# Side-chain changes in a minibinder against a ribonuclease P protein

The target was the protein component of ribonuclease P from Chloroflexota, or possibly one domain of it. Its site comprised helical segments, strands and loops, with basic residues alongside nonpolar ones. All effects on binding described here were inferred by computation, not observed.

Target sequence: MQKNFRLTKSSDFADIRKHGKAWSNEDLTLIVKSSNLDMQPISRFGFIVSKKVGNAVVRNRCKRHMRESIKQFAIRKGYDLVFIARPSIANKNHEEIINSMHKLLYSAKLVKC

Starting binder sequence: SEKERIEREGMETILTDLSAVANYLAIAKNATSGRTREMAEDIVEVSIEAIEDIVKKLKKLNQ

Modelled complex:
Amino acid sequence: MQKNFRLTKSSDFADIRKHGKAWSNEDLTLIVKSSNLDMQPISRFGFIVSKKVGNAVVRNRCKRHMRESIKQFAIRKGYDLVFIARPSIANKNHEEIINSMHKLLYSAKLVKC
Amino acid sequence: SEKERIEREGMETILTDLSAVANYLAIAKNATSGRTREMAEDIVEVSIEAIEDIVKKLKKLNQ
Repeated sequence: MQKNFRLTKSSDFADIRKHGKAWSNEDLTLIVKSSNLDMQPISRFGFIVSKKVGNAVVRNRCKRHMRESIKQFAIRKGYDLVFIARPSIANKNHEEIINSMHKLLYSAKLVKC
Repeated sequence: SEKERIEREGMETILTDLSAVANYLAIAKNATSGRTREMAEDIVEVSIEAIEDIVKKLKKLNQ
């Protein structure tokens, strides 16, 4: 018997889309997964820093920097994004981090320009 | 009790972290781009670190 399966998105959309995708460059790996918040399509962000980047002080500063930088982008709604910082990010300034994030967001089709 | 609330919240955090690790590993398995090996290695490394942190949280709950 057919439920309201096609009304909401197919109850299996979460299962079909739970296989996320990843993009990487020198500084970052970006993981993207479709959000399962269909009725309230928002995007959520996580920031992880490899222990190879530095000590806890360095890693926390890096996380804070990425959190501030993500605010500059108009990101498509409905996705969960996780940025993983690679060791080379420790040598980058604010503008370079923004550019590195932008390249991945553009490749993932999460920003228009 | 306060102790029971703290233990329950600690366990909920652990379950959330484990779910995140499962998602990371699923993505590593399905990586298909030209940097696929490097991306998979990054994701696996982060997943191992997350599991180590989960183990620490579990040990703290047992004290």

The starting binder, a pair of helices totalling 63 residues, served as the first lead. Each mutant was made from the current lead and compared with it.

## D42G

D42G was predicted to weaken binding. Binder D42, in helix 2, had hydrogen-bonded to target T29 and formed a salt bridge with target R86. Glycine can do neither and tends to destabilize helices. The mutant could not be placed reliably on the target and was dropped.

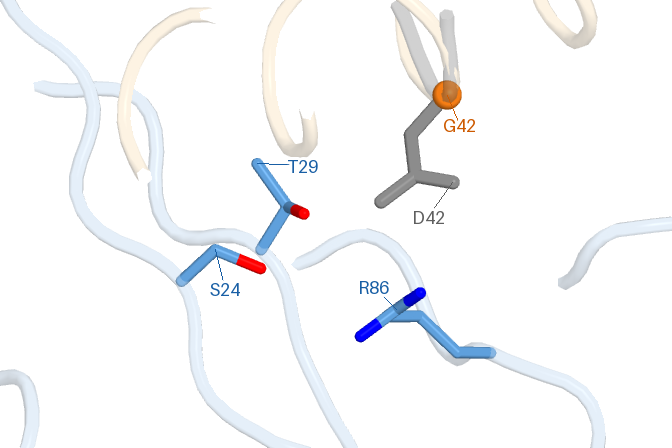
D42G, laid onto the earlier design's pose, near target S24, T29 and R86, with the old side chain gray, the new one orange and target residues blue. Throughout, dashed lines are the polar contacts of just the one model drawn; the text goes by what most predictions agree on, which may be fewer bonds.

## A50Q

A50Q was predicted to be helpful and became the current lead. Neither alanine nor glutamine at this helix 2 position touched the target consistently, so contacts did not explain the gain.

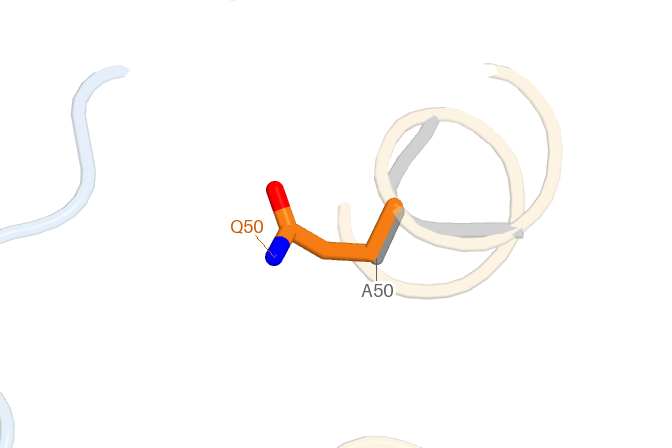
A50Q, with the old binder laid onto the new pose and no target residue close enough to draw.

## N23R

N23R made the binder far less likely to bind, by the model, and was discarded. Binder N23, in helix 1, had grazed target I16, K18, H19, G20, I31 and K33. With arginine, the binding position became uncertain. A long, positive side chain may have been both crowded and repelled beside these lysines.

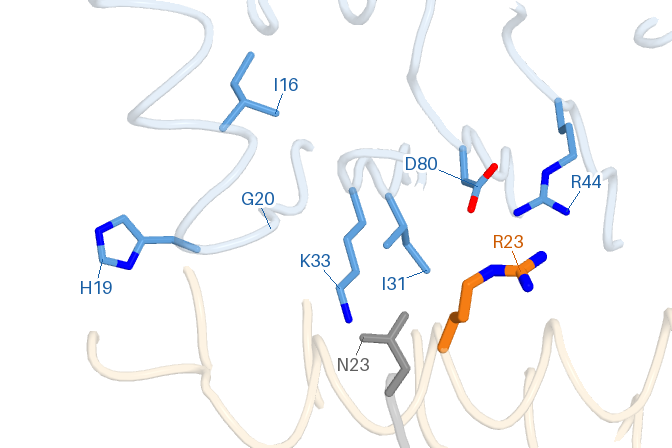
N23R among target I16, H19, G20, I31, K33, R44 and D80.

## E38D

E38D was predicted to be harmless but was not adopted. Binder E38, in helix 2, had formed a salt bridge with target R86, whereas the shorter aspartate made no lasting contact. That bridge appeared dispensable, perhaps because binder D42 also paired with R86.

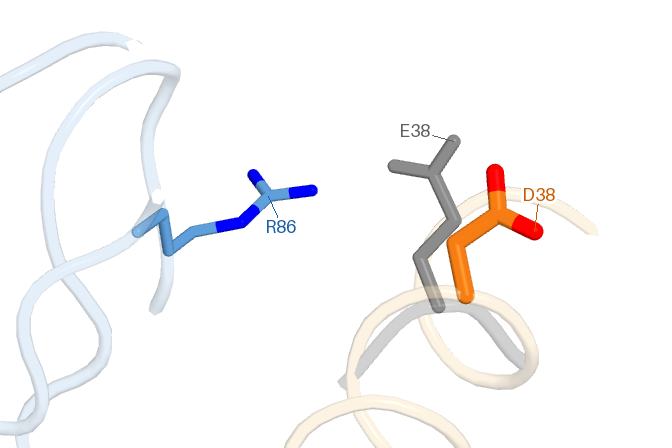
E38D beside target R86.

## I27M

I27M was predicted to destabilize the complex and was rejected. In helix 1, isoleucine had rested against target H19, G20 and I31; methionine kept the last two and reached K21 and A22. Binder E45 gained a hydrogen bond to target S50, while binder I43 lost target T29. The flexible side chain may have fitted less snugly despite its reach.

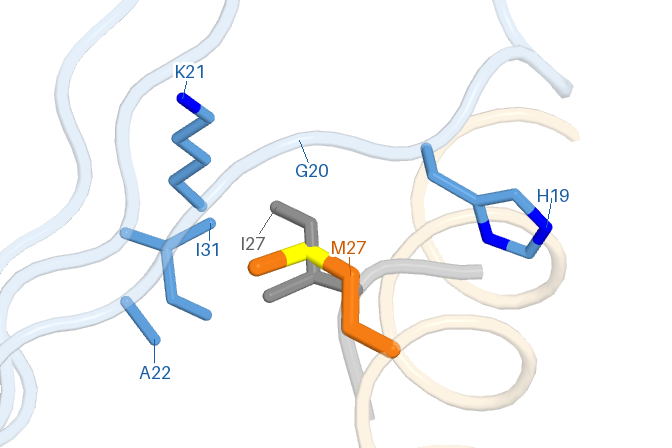
I27M with target H19, G20, K21, A22 and I31.

## E49D

E49D left predicted binding about the same, and the current lead stood. Both helix 2 side chains lay against target K51, but aspartate replaced a hydrogen bond to its backbone with a salt bridge. Either acid seemed to suit this lysine.

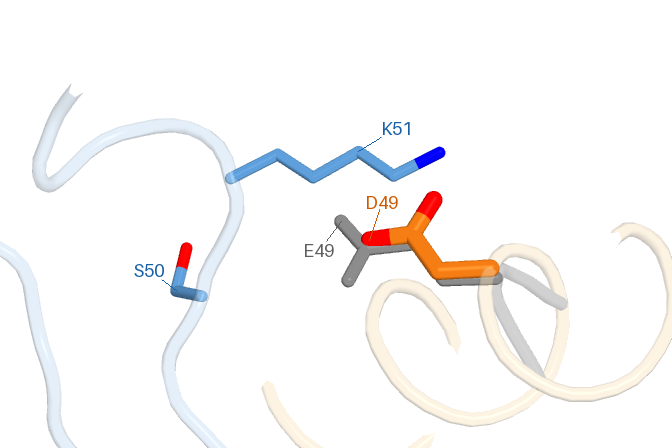
E49D near target S50 and K51.

## L15A

The model found L15A neutral, and it was not kept. Shortening this helix 1 side chain removed its packing against target L7, and the binder shifted. That nonpolar contact apparently contributed little.

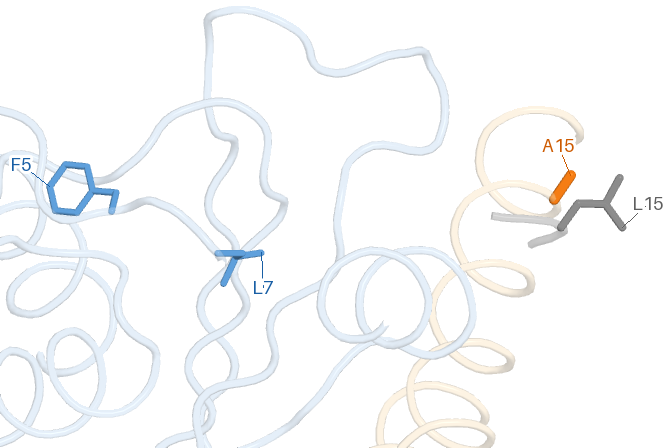
L15A near target F5 and L7.

## A22M

A22M had no clear effect on predicted binding and was set aside. Methionine turned a glancing contact between helix 1 and target I16 into fuller packing, but the added nonpolar contact brought no evident benefit.

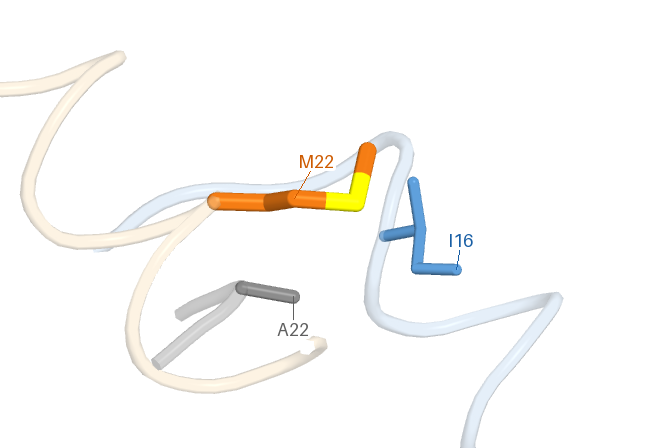
A22M beside target I16.

## L15R

L15R was predicted to be harmless, with no gain to carry forward. Like alanine, arginine gave up the contact with target L7. Binder position 15 thus tolerated both a small residue and a long, charged one.

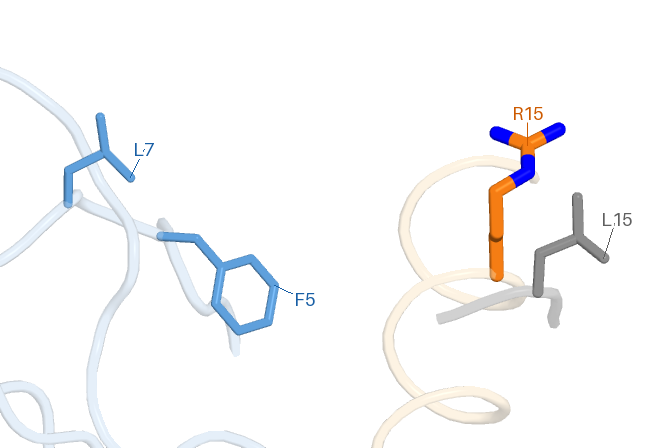
L15R near target F5 and L7.

## N23A and M39F

Together, N23A and M39F were predicted to weaken binding and were dropped. Binder A23 settled against target I16 and R17. In helix 2, M39 had spanned target A22, W23, S24 and T29, but phenylalanine kept only S24. The binder moved, its D53 gaining a salt bridge to target K51 while its E38 and V46 lost target R86 and I48, respectively. A rigid ring may follow this strand less well than methionine, although neither change was tested alone.

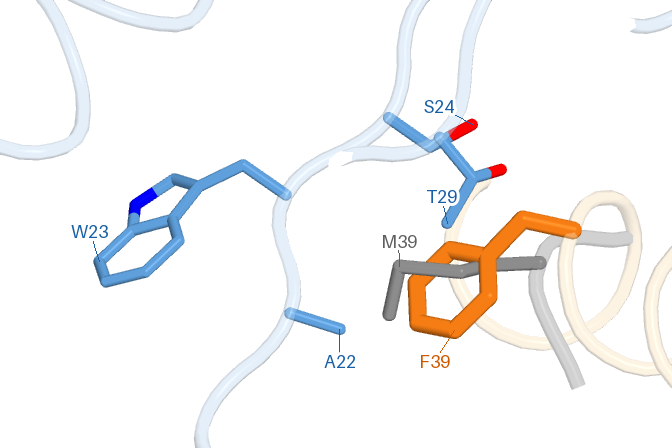
M39F with target A22, W23, S24 and T29.

## Y24I

With Y24I, the binder was less likely to bind, by the model, so tyrosine stayed. Its ring had extended from helix 1 onto target I31 and I48, whereas the mutant had no dependable placement. Isoleucine may have been too short to cover that nonpolar patch.

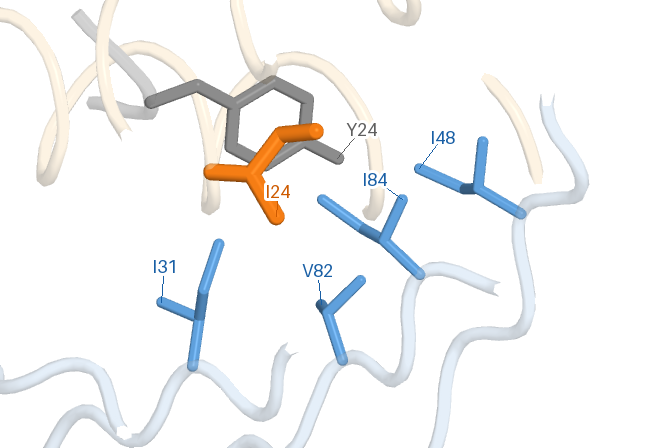
Y24I facing target I31, I48, V82 and I84.

## S33T

S33T was predicted to make little difference and was not retained. Neither residue in this binder loop held a contact with the target, consistent with tolerance of an extra methyl group.

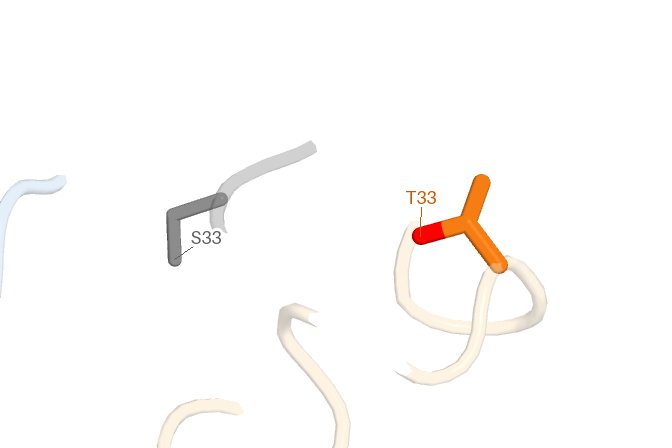
S33T, with the old binder laid onto the new pose and no target residue close enough to draw.

## K56E

K56E was predicted to strengthen binding and joined A50Q in the current lead. Neither residue at this helix 2 position contacted the target steadily. In the starting design, however, binder K56 had lain near target K51, so the charge reversal may have improved longer-range attraction to a basic surface.

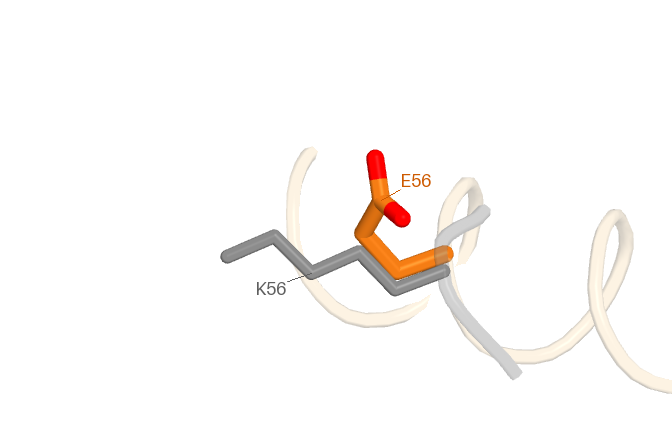
K56E, with no target residue close enough to draw.

## V21I and L25R

V21I and L25R together were predicted to stabilize the complex greatly, and both entered the current lead. Neither helix 1 position made a persistent target contact before or after, but the binder repositioned. Its T13 now met target S10 and S11, and its T16 met target A14. Meanwhile, binder L15 left target L7, and binder Y24 left target I31 and I48. The benefit was probably indirect, through the seating of helix 1, and could not be assigned to either change.

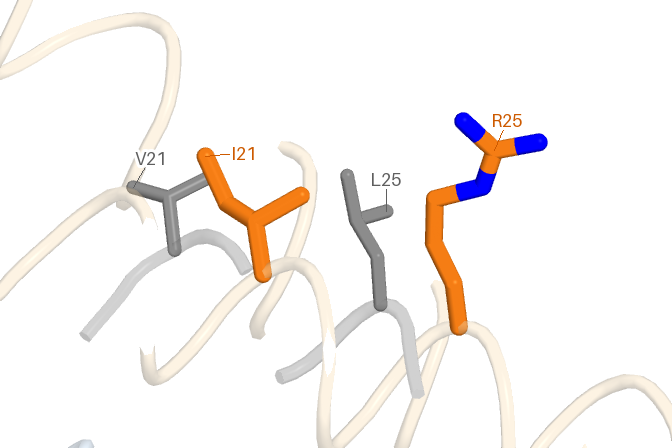
V21I and L25R, with the old binder laid onto the new pose and no target residue close enough to draw.

## I54L

I54L was neutral in the model and was not adopted. Both isomers only brushed target S10 from helix 2. Binder R35 came near the like-charged target R86, without evident cost.

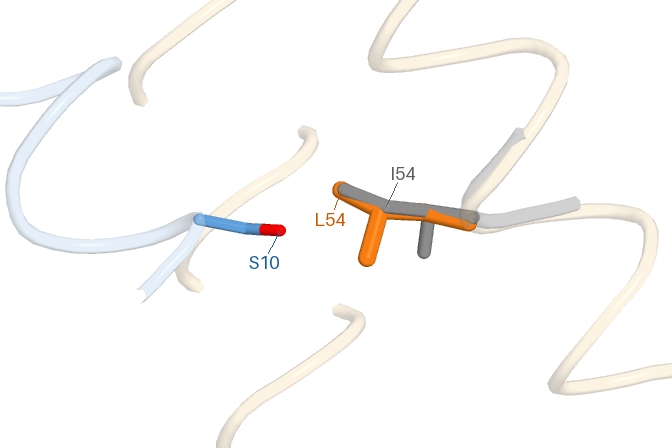
I54L near target S10.

## Y24H

Y24H was predicted to be harmless, leaving the current lead in place. Tyrosine now only skimmed target R17, G20 and A22, and histidine skimmed R17 alone. Elsewhere, binder D42 gained a hydrogen bond to target T29, and binder V46 and Q50 engaged target R17; binder D17 and I43 lost target A14 and T29, respectively. Position 24 probably mattered less once it had left the nonpolar patch.

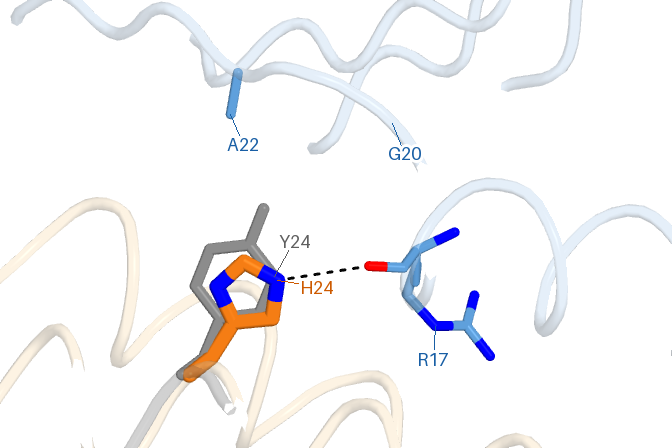
Y24H with target R17, G20 and A22.

## R35E and Q50R

R35E with Q50R was predicted to be very harmful, and the pair was rejected. In helix 2, R35 had packed against target S24 and N25, which glutamate scarcely reached. Binder Q50 had by now come to rest on target S10, hydrogen-bonding to its backbone; arginine instead put positive charge near target R17. Binder T13 and M39 also lost target S11 and W23, respectively. Lost packing and repulsion were both plausible causes.

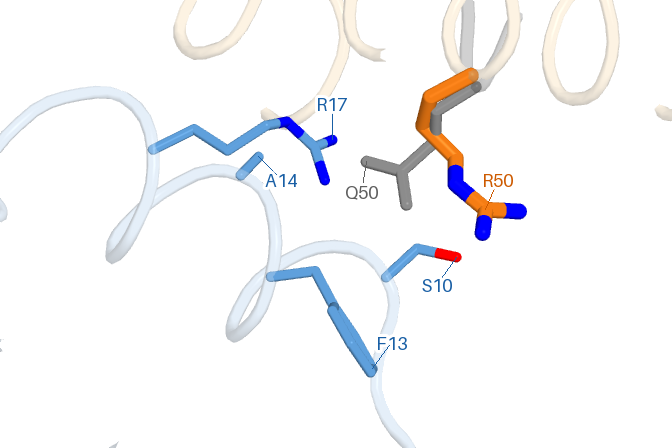
Q50R with target S10, F13, A14 and R17.

## D17A and R35K

Predicted binding was much weaker with D17A and R35K, and neither was kept. In helix 1, D17 had packed on target A14 and formed a salt bridge with target R17; alanine merely grazed A14. Binder K35 traded arginine's packing on target S24 and N25 for a hydrogen bond to the S24 backbone. Binder M39 lost target W23, and binder Q50 exchanged packing on target S10 for a hydrogen bond to R17. The two changes' shares of the loss could not be separated.

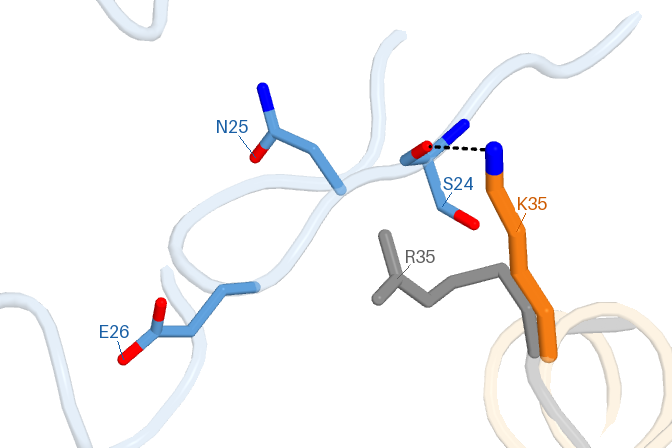
R35K with target S24, N25 and E26.

## D17N

D17N was predicted to weaken binding and was discarded. Asparagine hydrogen-bonded to target R17 but lost the salt bridge and the packing on target A14. Binder Q50 also bonded to R17, and binder R35 approached target R86. Because asparagine resembles aspartate in size, the result suggested that the negative charge mattered.

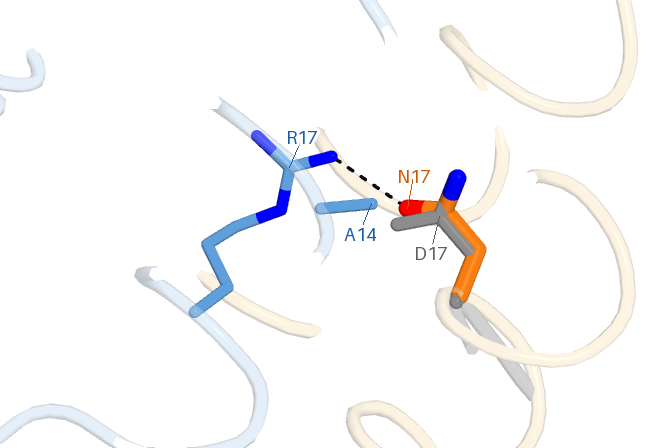
D17N with target A14 and R17.

## The final design

The best design carried V21I, L25R, A50Q and K56E. It had a confidently modelled interface and was predicted to bind far better than the starting binder.

Final binder sequence: SEKERIEREGMETILTDLSAIANYRAIAKNATSGRTREMAEDIVEVSIEQIEDIVEKLKKLNQ

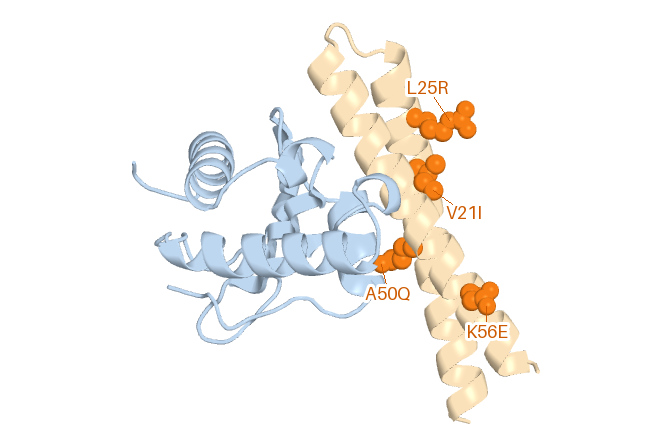
The final complex, with the target pale blue, the binder pale orange and side chains differing from the start as orange spheres.

## What the predictions favored

The predictions favored acidic binder residues facing the target's basic ones. Single changes supported D17 opposite target R17 and D42 opposite target R86, while position 49 accepted either acid beside target K51. Binder E45 and D53 added untested salt bridges to target K52 and K51, respectively. The E38 bridge seemed less important, and glutamate was preferred to lysine at binder position 56.

In helix 2, nonpolar M39 lay along target A22 to S24, I43 met target R17, T29 and I31, and V46 covered target I48 and I84. Binder R35 packed on target S24 and N25, and neutral, polar Q50 bonded to target S10. Support for keeping R35, M39 and Q50 over their tested replacements came only from paired changes. In helix 1, the small residues T13, T16, S19 and A20 fitted along the target helix from S10 to K18, an arrangement seen with I21 and R25 present.

The model disfavored removing the acids at binder positions 17 and 42, and adding arginine near basic target residues, as at position 23 and possibly 50. Before the binder repositioned, it also preferred Y24 to isoleucine and I27 to methionine. Extra contact alone was no assurance of stronger predicted binding.